A threonine at the end of a helix, contacted by all three binding loops of a nanobody, marks this site on the ribonuclease P protein component from an unclassified Demequina. All structures and binding effects described here are computed and would need to be confirmed by experiment.

Target: MRRGSRSGRKTMVVYVERTGDASSIAGFAVSRAVGVAVVRNRVKRRLRAIAAELLPTLPAGTHLVVRALPPAAGSSYETLRRDLRDAASSALRKASL

Starting nanobody: QVQLVESGGGSVQAGGSLRLSCVASGDTSSTYIMGWFRQAPGKEREGVAALNLLLGLTYYADSVKGRFTVSLDNAKNTVYLQMNSLKPEDTALYYCAAGKINFNENRNTEKVDYWGQGTQVTVSA

A model of the two together, with the target as the first chain:
């Protein structure tokens, strides 16, 4: 995990760092604690889709890292979406972004 | 198609306050950023403040930080600009703007999808 501002929710922890790069990027960490490969791949795909909605709206040079927690495996898409938006918003406020 | 209608402009003396309103109507499903630009006579349009509707984050030009506040009334589809401690240099035509891509970082009108007609703010010394 990269250093920076962070915020946690039931299904995930979101990390935010300003990099000075021209574009914003997102990364995802879904460990074996979340589930078997099929489950982890599904969680990762859903988180990637949610992040893709947010990235164009973020300040330039924002590095967003999403670490899934075990509850993410059983959570609905809308719960993941809410948690990601809420955690990202909180982390961005802490980073003064 | 989105329509943006501004209101709340007017004349005020330096040190005074005004609140601008921007009502959005039409298909707003892809409008993720709303904000305010202003244009003084003979100047280019410049970004003033913006709100990320997905994350609730706000952005301000350095010249207005601490004096202006942008906010949302989600039930009314309305974005406000509260302008306090107004200065003569704030005199401009103020435009509501909306889009899906962050236009506050670049201060770049090319990222704006929809514009309002503008509301005049005049601050006398």
């Amino acid at each position: 995990m990269r250093r920076g501002s962070r915020s946690g929710r039931k299904t995930m922890v979101v990390y935010v760092e300003r990099t000075g790069d021209a574009s914003s990027i997102a990364g995802f960490a879904v460990s074996r604690a979340v589930g078997v490969a099929v489950v982890r791949n599904r969680v990762k795909r859903r988180l990637r889709a949610i992040a893709a909605e947010l990235l164009p709206t973020l300040p330039a040079g924002t590095h967003l890292v999403v670490r899934a927690l075990p509850p993410a495996a059983g959570s609905s898409y809308e719960t993941l979406r809410r948690d990601l938006r809420d955690a990202a918003s909180s982390a961005l406020r802490k980073a003064s972004l | 198609q989105v329509q943006l209608v501004e209101s709340g402009g007017g004349s005020v003396q330096a040190g005074g306050s005004l609140r601008l309103s921007c009502v959005a109507s039409g298909d707003t499903s892809s409008t993720y950023i709303m904000g305010w630009f202003r244009q003084a006579p003979g100047k280019e349009r410049e970004g003033v403040a913006a709100l990320n509707l997905l994350l609730g984050l706000t952005y301000y030009a350095d010249s207005v930080k601490g004096r202006f506040t942008v906010s949302l009334d989600n039930a009314k589809n309305t974005v406000y600009l509260q302008m306090n401690s107004l200065k003569p240099e704030d005199t401009a035509l103020y435009y509501c703007a909306a889009g899906k891509i962050n236009f506050n970082e670049n201060r770049n009108t090319e990222k704006v999808d929809y514009w309002g007609q503008g509301t005049q703010v005049t601050v006398s010394a």

Numbering is sequential along each chain, not by an antibody scheme. The threonine is target Thr57. Binder Tyr32 and Ile33 (CDR1) rest against it, while Asn52 (CDR2) and Asn102 (CDR3) hydrogen-bond to it. CDR2 also reaches the helical stretch from target Arg85 to Arg93. Each variant is compared with the parent sequence, meaning the best design so far.

## L54I+N102G

Binder Leu54 lies against target Glu53 and Leu54, and binder Asn102 hydrogen-bonds to the backbone of target Pro56, Thr57 and Leu58. With L54I+N102G, the nanobody is predicted to bind far less strongly. No reliable pose emerges, and the pair is dropped. Glycine cannot make asparagine's side-chain bonds and may loosen CDR3, but the branching of isoleucine could also be responsible.

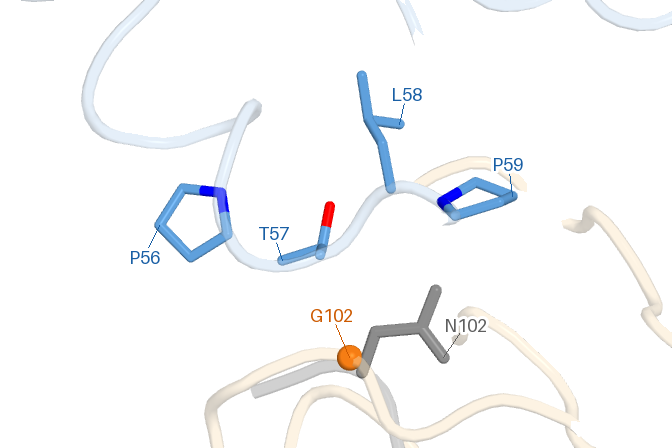
N102G beside target Pro56, Thr57, Leu58 and Pro59, with the old side chain in gray, the new residue in orange and target residues in blue. Throughout, dashed lines are the polar contacts of just the one model drawn; the text follows the consensus of the predictions, so the two can differ.

## Y59S

Binder Tyr59, in CDR2, leans on target Pro59. Y59S is modelled as roughly binding-neutral, so the parent sequence stands. Serine makes no lasting contact, and binder Asn102 loses its bond to the target Leu58 backbone. Neither interaction appears essential in this background.

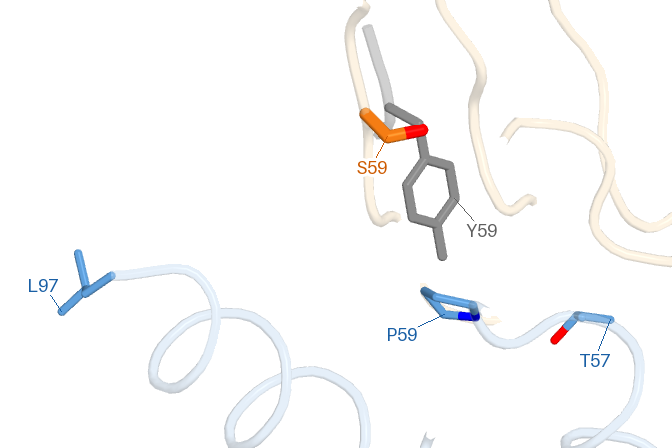
Y59S with target Thr57, Pro59 and Leu97.

## L57N

Binder Leu57, in CDR2, sits against target Leu92 and Arg93. Predicted affinity following L57N turns out higher, and the change is kept. Asparagine contacts target Ser89 and hydrogen-bonds to its backbone and hydroxyl, which a leucine side chain cannot do. Binder Tyr59 now reaches target Leu97, and binder Glu105 forms a salt bridge with target Arg18. These gains apparently outweigh the loss of binder Leu55's packing against Ser89 and of hydrogen bonds from binder Gly56 and Asn102 to target Arg93 and Leu58, respectively.

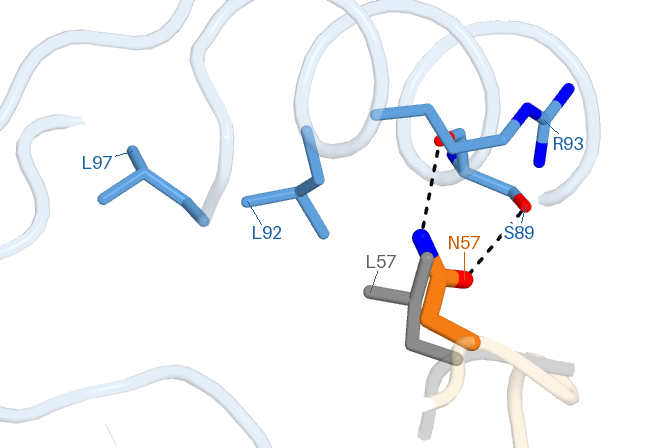
L57N with target Ser89, Leu92, Arg93 and Leu97.

## I33L

Binder Ile33 presses against target Thr57. For I33L, the computed call is far worse. The nanobody can no longer be placed reliably, and isoleucine stays. Since the two residues match in size and are both hydrophobic, shape probably matters here.

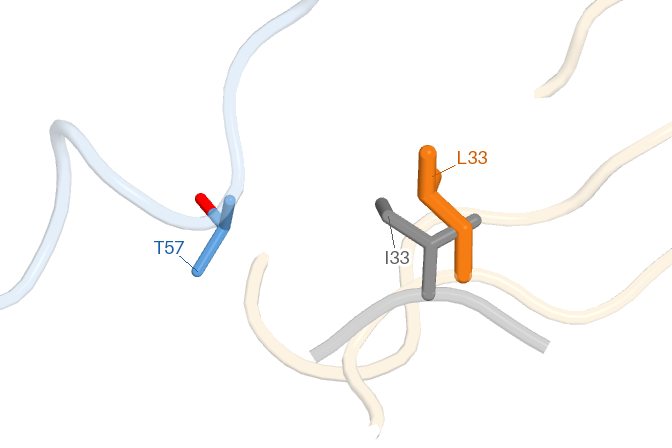
I33L with target Thr57.

## N57L+N104S

Binder Asn57 bonds to target Ser89, while binder Asn104, in CDR3, only grazes target Arg18 and Pro59. Changed by N57L+N104S, the nanobody is expected to bind about as strongly, and the parent sequence is retained. Binder Leu57 returns to target Leu92 and Arg93, binder Leu55 again lies against Ser89, and Ser104 has no stable partner. The changes may each matter little, or they may cancel.

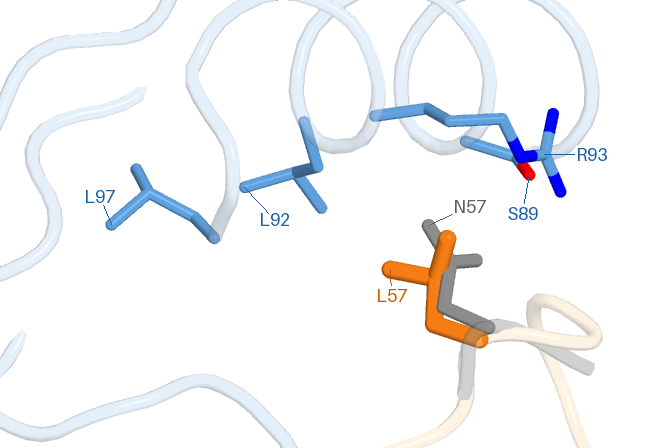
N57L with target Ser89, Leu92, Arg93 and Leu97.

## L54W

Binder Leu54, in CDR2, now contacts target Leu54 and Arg85. L54W is predicted to hinder binding severely and is discarded. No credible complex is obtained, perhaps because the indole is too bulky for the space between these helical residues.

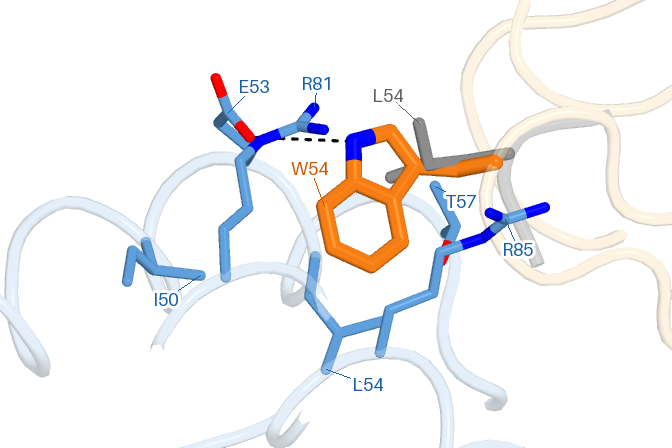
L54W among target Ile50, Glu53, Leu54, Thr57, Arg81 and Arg85.

## N104S

Binder Asn104 only brushes target Arg18 and Pro59. Computed affinity following N104S alone is higher, and serine joins the parent sequence. It makes no persistent contact, so the contacts do not explain the gain. The result does suggest that restoring binder Leu57 offset this benefit in the earlier pair.

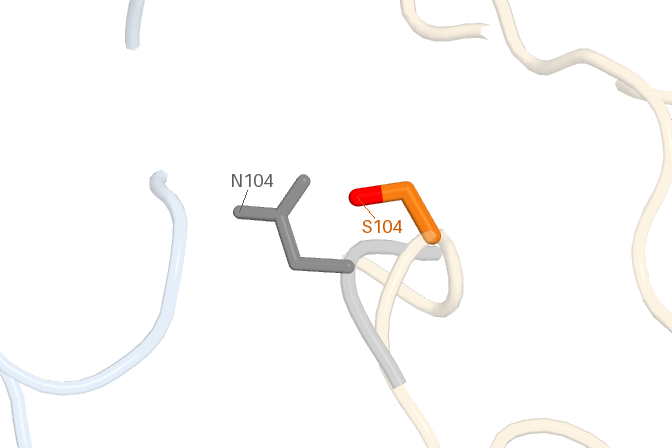
N104S, with the old binder laid onto the new pose and no target residue near enough to draw.

## Y32D

Binder Tyr32 rests on target Thr57. The predicted verdict on Y32D is far worse, and it is not kept. No dependable pose remains. Aspartate offers much less packing surface, and its charge may be repelled by nearby target Glu53.

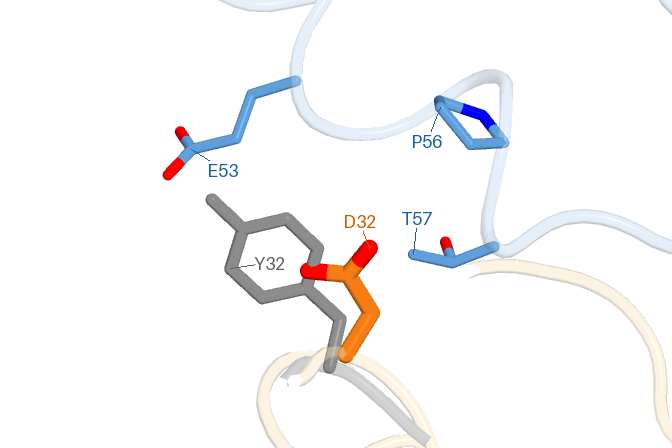
Y32D laid onto the earlier design's pose, with target Glu53, Pro56 and Thr57.

## Y59D

Binder Tyr59 now touches both Pro59 and Leu97 of the target. With Y59D, the nanobody is predicted to bind less strongly, so tyrosine stays. Aspartate holds neither contact. Serine was tolerated before tyrosine reached Leu97, so either the ring has become more valuable or a carboxylate suits this nonpolar patch poorly.

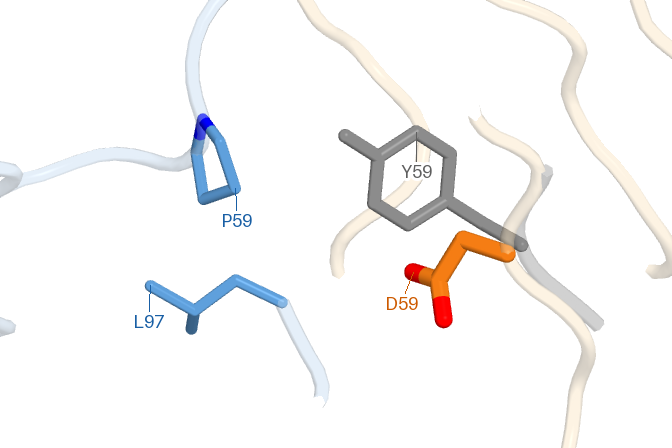
Y59D with target Pro59 and Leu97.

## Y32K+I101V

Binder Tyr32 contacts target Thr57, and binder Ile101, in CDR3, skims target Pro56. Y32K+I101V helps modelled binding, and both changes are carried forward. Lys32 still lies against Thr57, and Val101 remains marginal at Pro56. Unlike aspartate, lysine offers a long aliphatic stem and a charge complementary to target Glu53. No salt bridge is seen, however, and neither change can be credited alone.

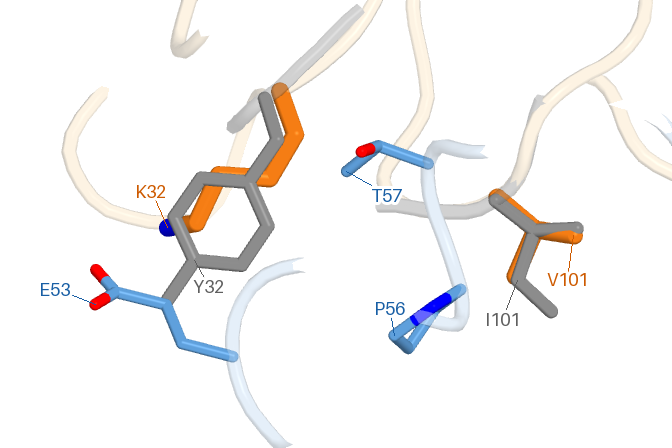
Y32K+I101V with target Glu53, Pro56 and Thr57.

## L55V+N102D

Binder Leu55, in CDR2, contacts target Leu54 and Arg85 and bonds through its backbone to Ser89. Binder Asn102 bonds to the backbone of target Pro56 and Thr57. Predicted affinity following L55V+N102D comes out lower, and the pair is set aside.

Valine keeps leucine's contacts and adds packing against Ser89, which binder Asn57 loses, while binder Leu54 gains contact with Arg85. Asp102 retains its packing and the Pro56 bond but loses the bond to Thr57. Aspartate's lack of a side-chain hydrogen-bond donor is a plausible cause, though valine may contribute.

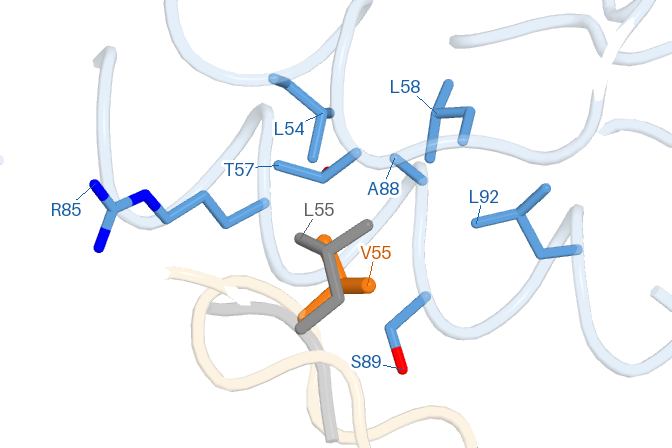
L55V with target Leu54, Leu58, Arg85, Ser89 and their neighbours.

## N106R

Binder Asn106, in CDR3, has no consistent contact with the target. For N106R, the computed call is no real difference, and asparagine remains. Arginine finds no partner either, which probably explains the tolerance.

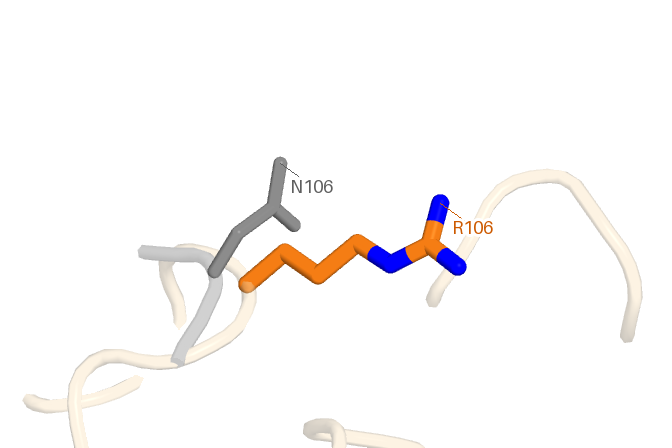
N106R, with no target residue close enough to show.

## N52K+L55I

Binder Asn52 hydrogen-bonds to the backbone and hydroxyl of target Thr57, and binder Leu55 meets target Leu54, Arg85 and Ser89. Given N52K+L55I, the nanobody is expected to bind far more weakly. It has no trustworthy pose, and neither change is kept. A long, charged lysine is unlikely to reproduce asparagine's close-range bonds, although an effect of isoleucine cannot be excluded.

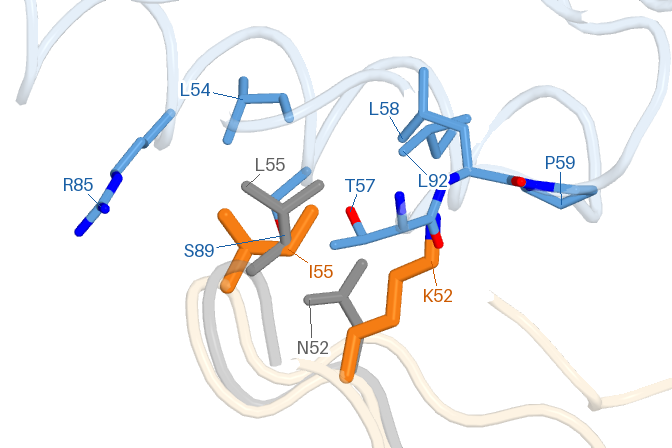
N52K+L55I laid onto the earlier design's pose, with target residues including Leu54, Thr57, Arg85 and Ser89.

## L55W

Binder Leu55 fits against target Leu54 and Arg85, its backbone bonded to Ser89. L55W greatly hinders predicted binding, so leucine stays. No convincing pose is found, suggesting that the space cannot accommodate a large, rigid ring system.

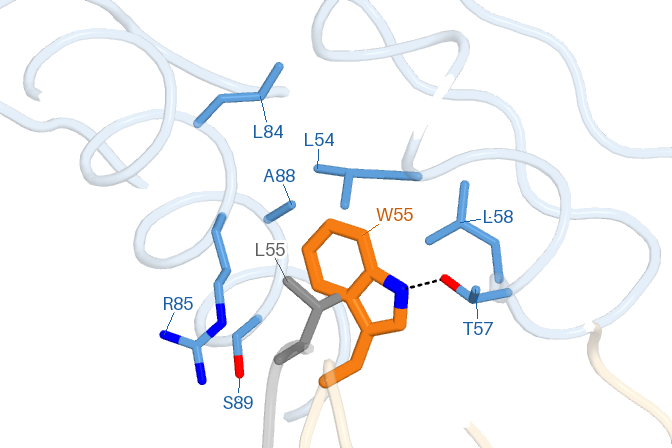
L55W with target Leu54, Thr57, Leu58, Leu84, Arg85, Ala88 and Ser89.

## L55M+Y59R

Binder Leu55 touches target Leu54 and Arg85, and binder Tyr59 covers target Pro59 and Leu97. Modelled affinity following L55M+Y59R is essentially unchanged, and the parent sequence stands. Flexible methionine keeps leucine's interactions and extends its packing to target Leu58, Ala88, Ser89 and Leu92. Arginine keeps Pro59 but loses Leu97 and brings positive charge near target Arg18. A gain at one position may mask a loss at the other.

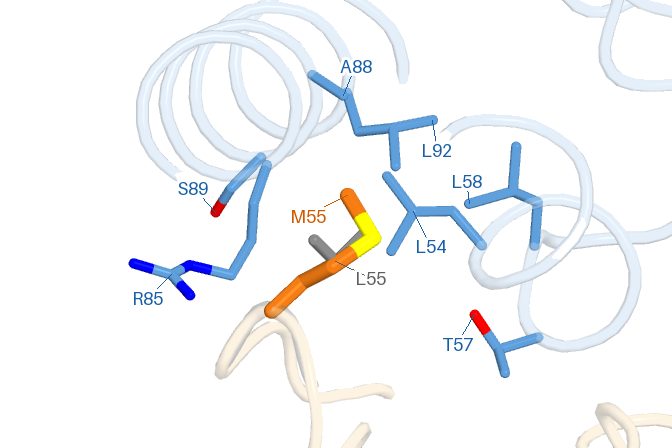
L55M with target Leu54, Thr57, Leu58, Arg85, Ala88, Ser89 and Leu92.

## N108D

Binder Asn108, in CDR3, makes no sustained target contact. The predicted verdict on N108D is better, and it enters the parent sequence. Aspartate also lacks a partner, though binder Asn102 now touches target Pro59. A subtle loop shift or long-range attraction to this arginine-rich target is possible, but the contacts do not settle the cause.

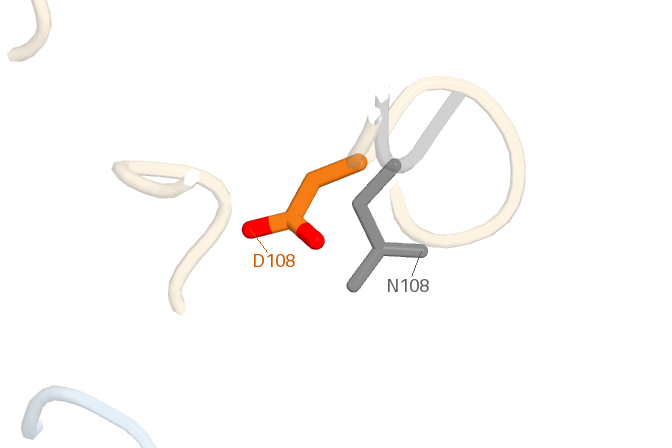
N108D, with no target residue within drawing range.

## I33N

Binder Ile33 still abuts target Thr57. With I33N, the nanobody is predicted to bind less strongly, and the change is dropped. Asparagine scarcely reaches the threonine. Together with I33L, this suggests a need for both nonpolar surface and isoleucine's particular branching.

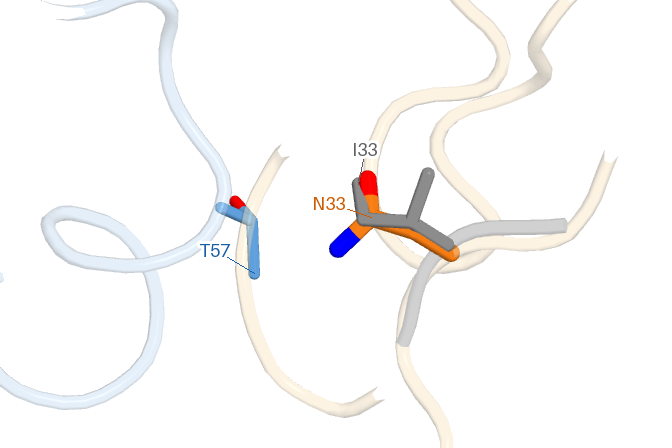
I33N with target Thr57.

## Final design

The best design carries Y32K+L57N+I101V+N104S+N108D. It has a confidently modelled interface and is predicted to bind far better than the starting nanobody.

Final sequence: QVQLVESGGGSVQAGGSLRLSCVASGDTSSTKIMGWFRQAPGKEREGVAALNLLLGNTYYADSVKGRFTVSLDNAKNTVYLQMNSLKPEDTALYYCAAGKVNFSENRDTEKVDYWGQGTQVTVSA

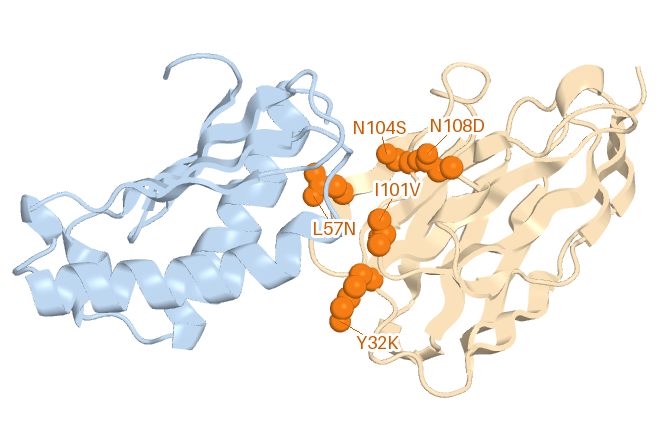
The final complex, with the target in pale blue, the binder in pale orange and side chains that differ from the start as orange spheres.

## What the predictions favor

The predictions favor surrounding target Thr57 with isoleucine at binder position 33, asparagines at 52 and 102 for hydrogen bonding, and a side chain long enough to pack at 32, where lysine does well alongside Val101. Against the target helices, they favor leucines at binder positions 54 and 55, with methionine a possibility at 55, and asparagine at 57 to bond with target Ser89. At the edge, binder Tyr59 covers target Pro59 and Leu97, and binder Glu105, never varied, pairs with target Arg18. Binder Ser104 and Asp108 are preferred despite lacking steady contacts.

On the binder, the predictions argue against tryptophan at 54 or 55, aspartate at 32 or 59, and leucine or asparagine at 33. Replacing Asn52 or Asn102 also looks risky, although that evidence comes only from paired changes.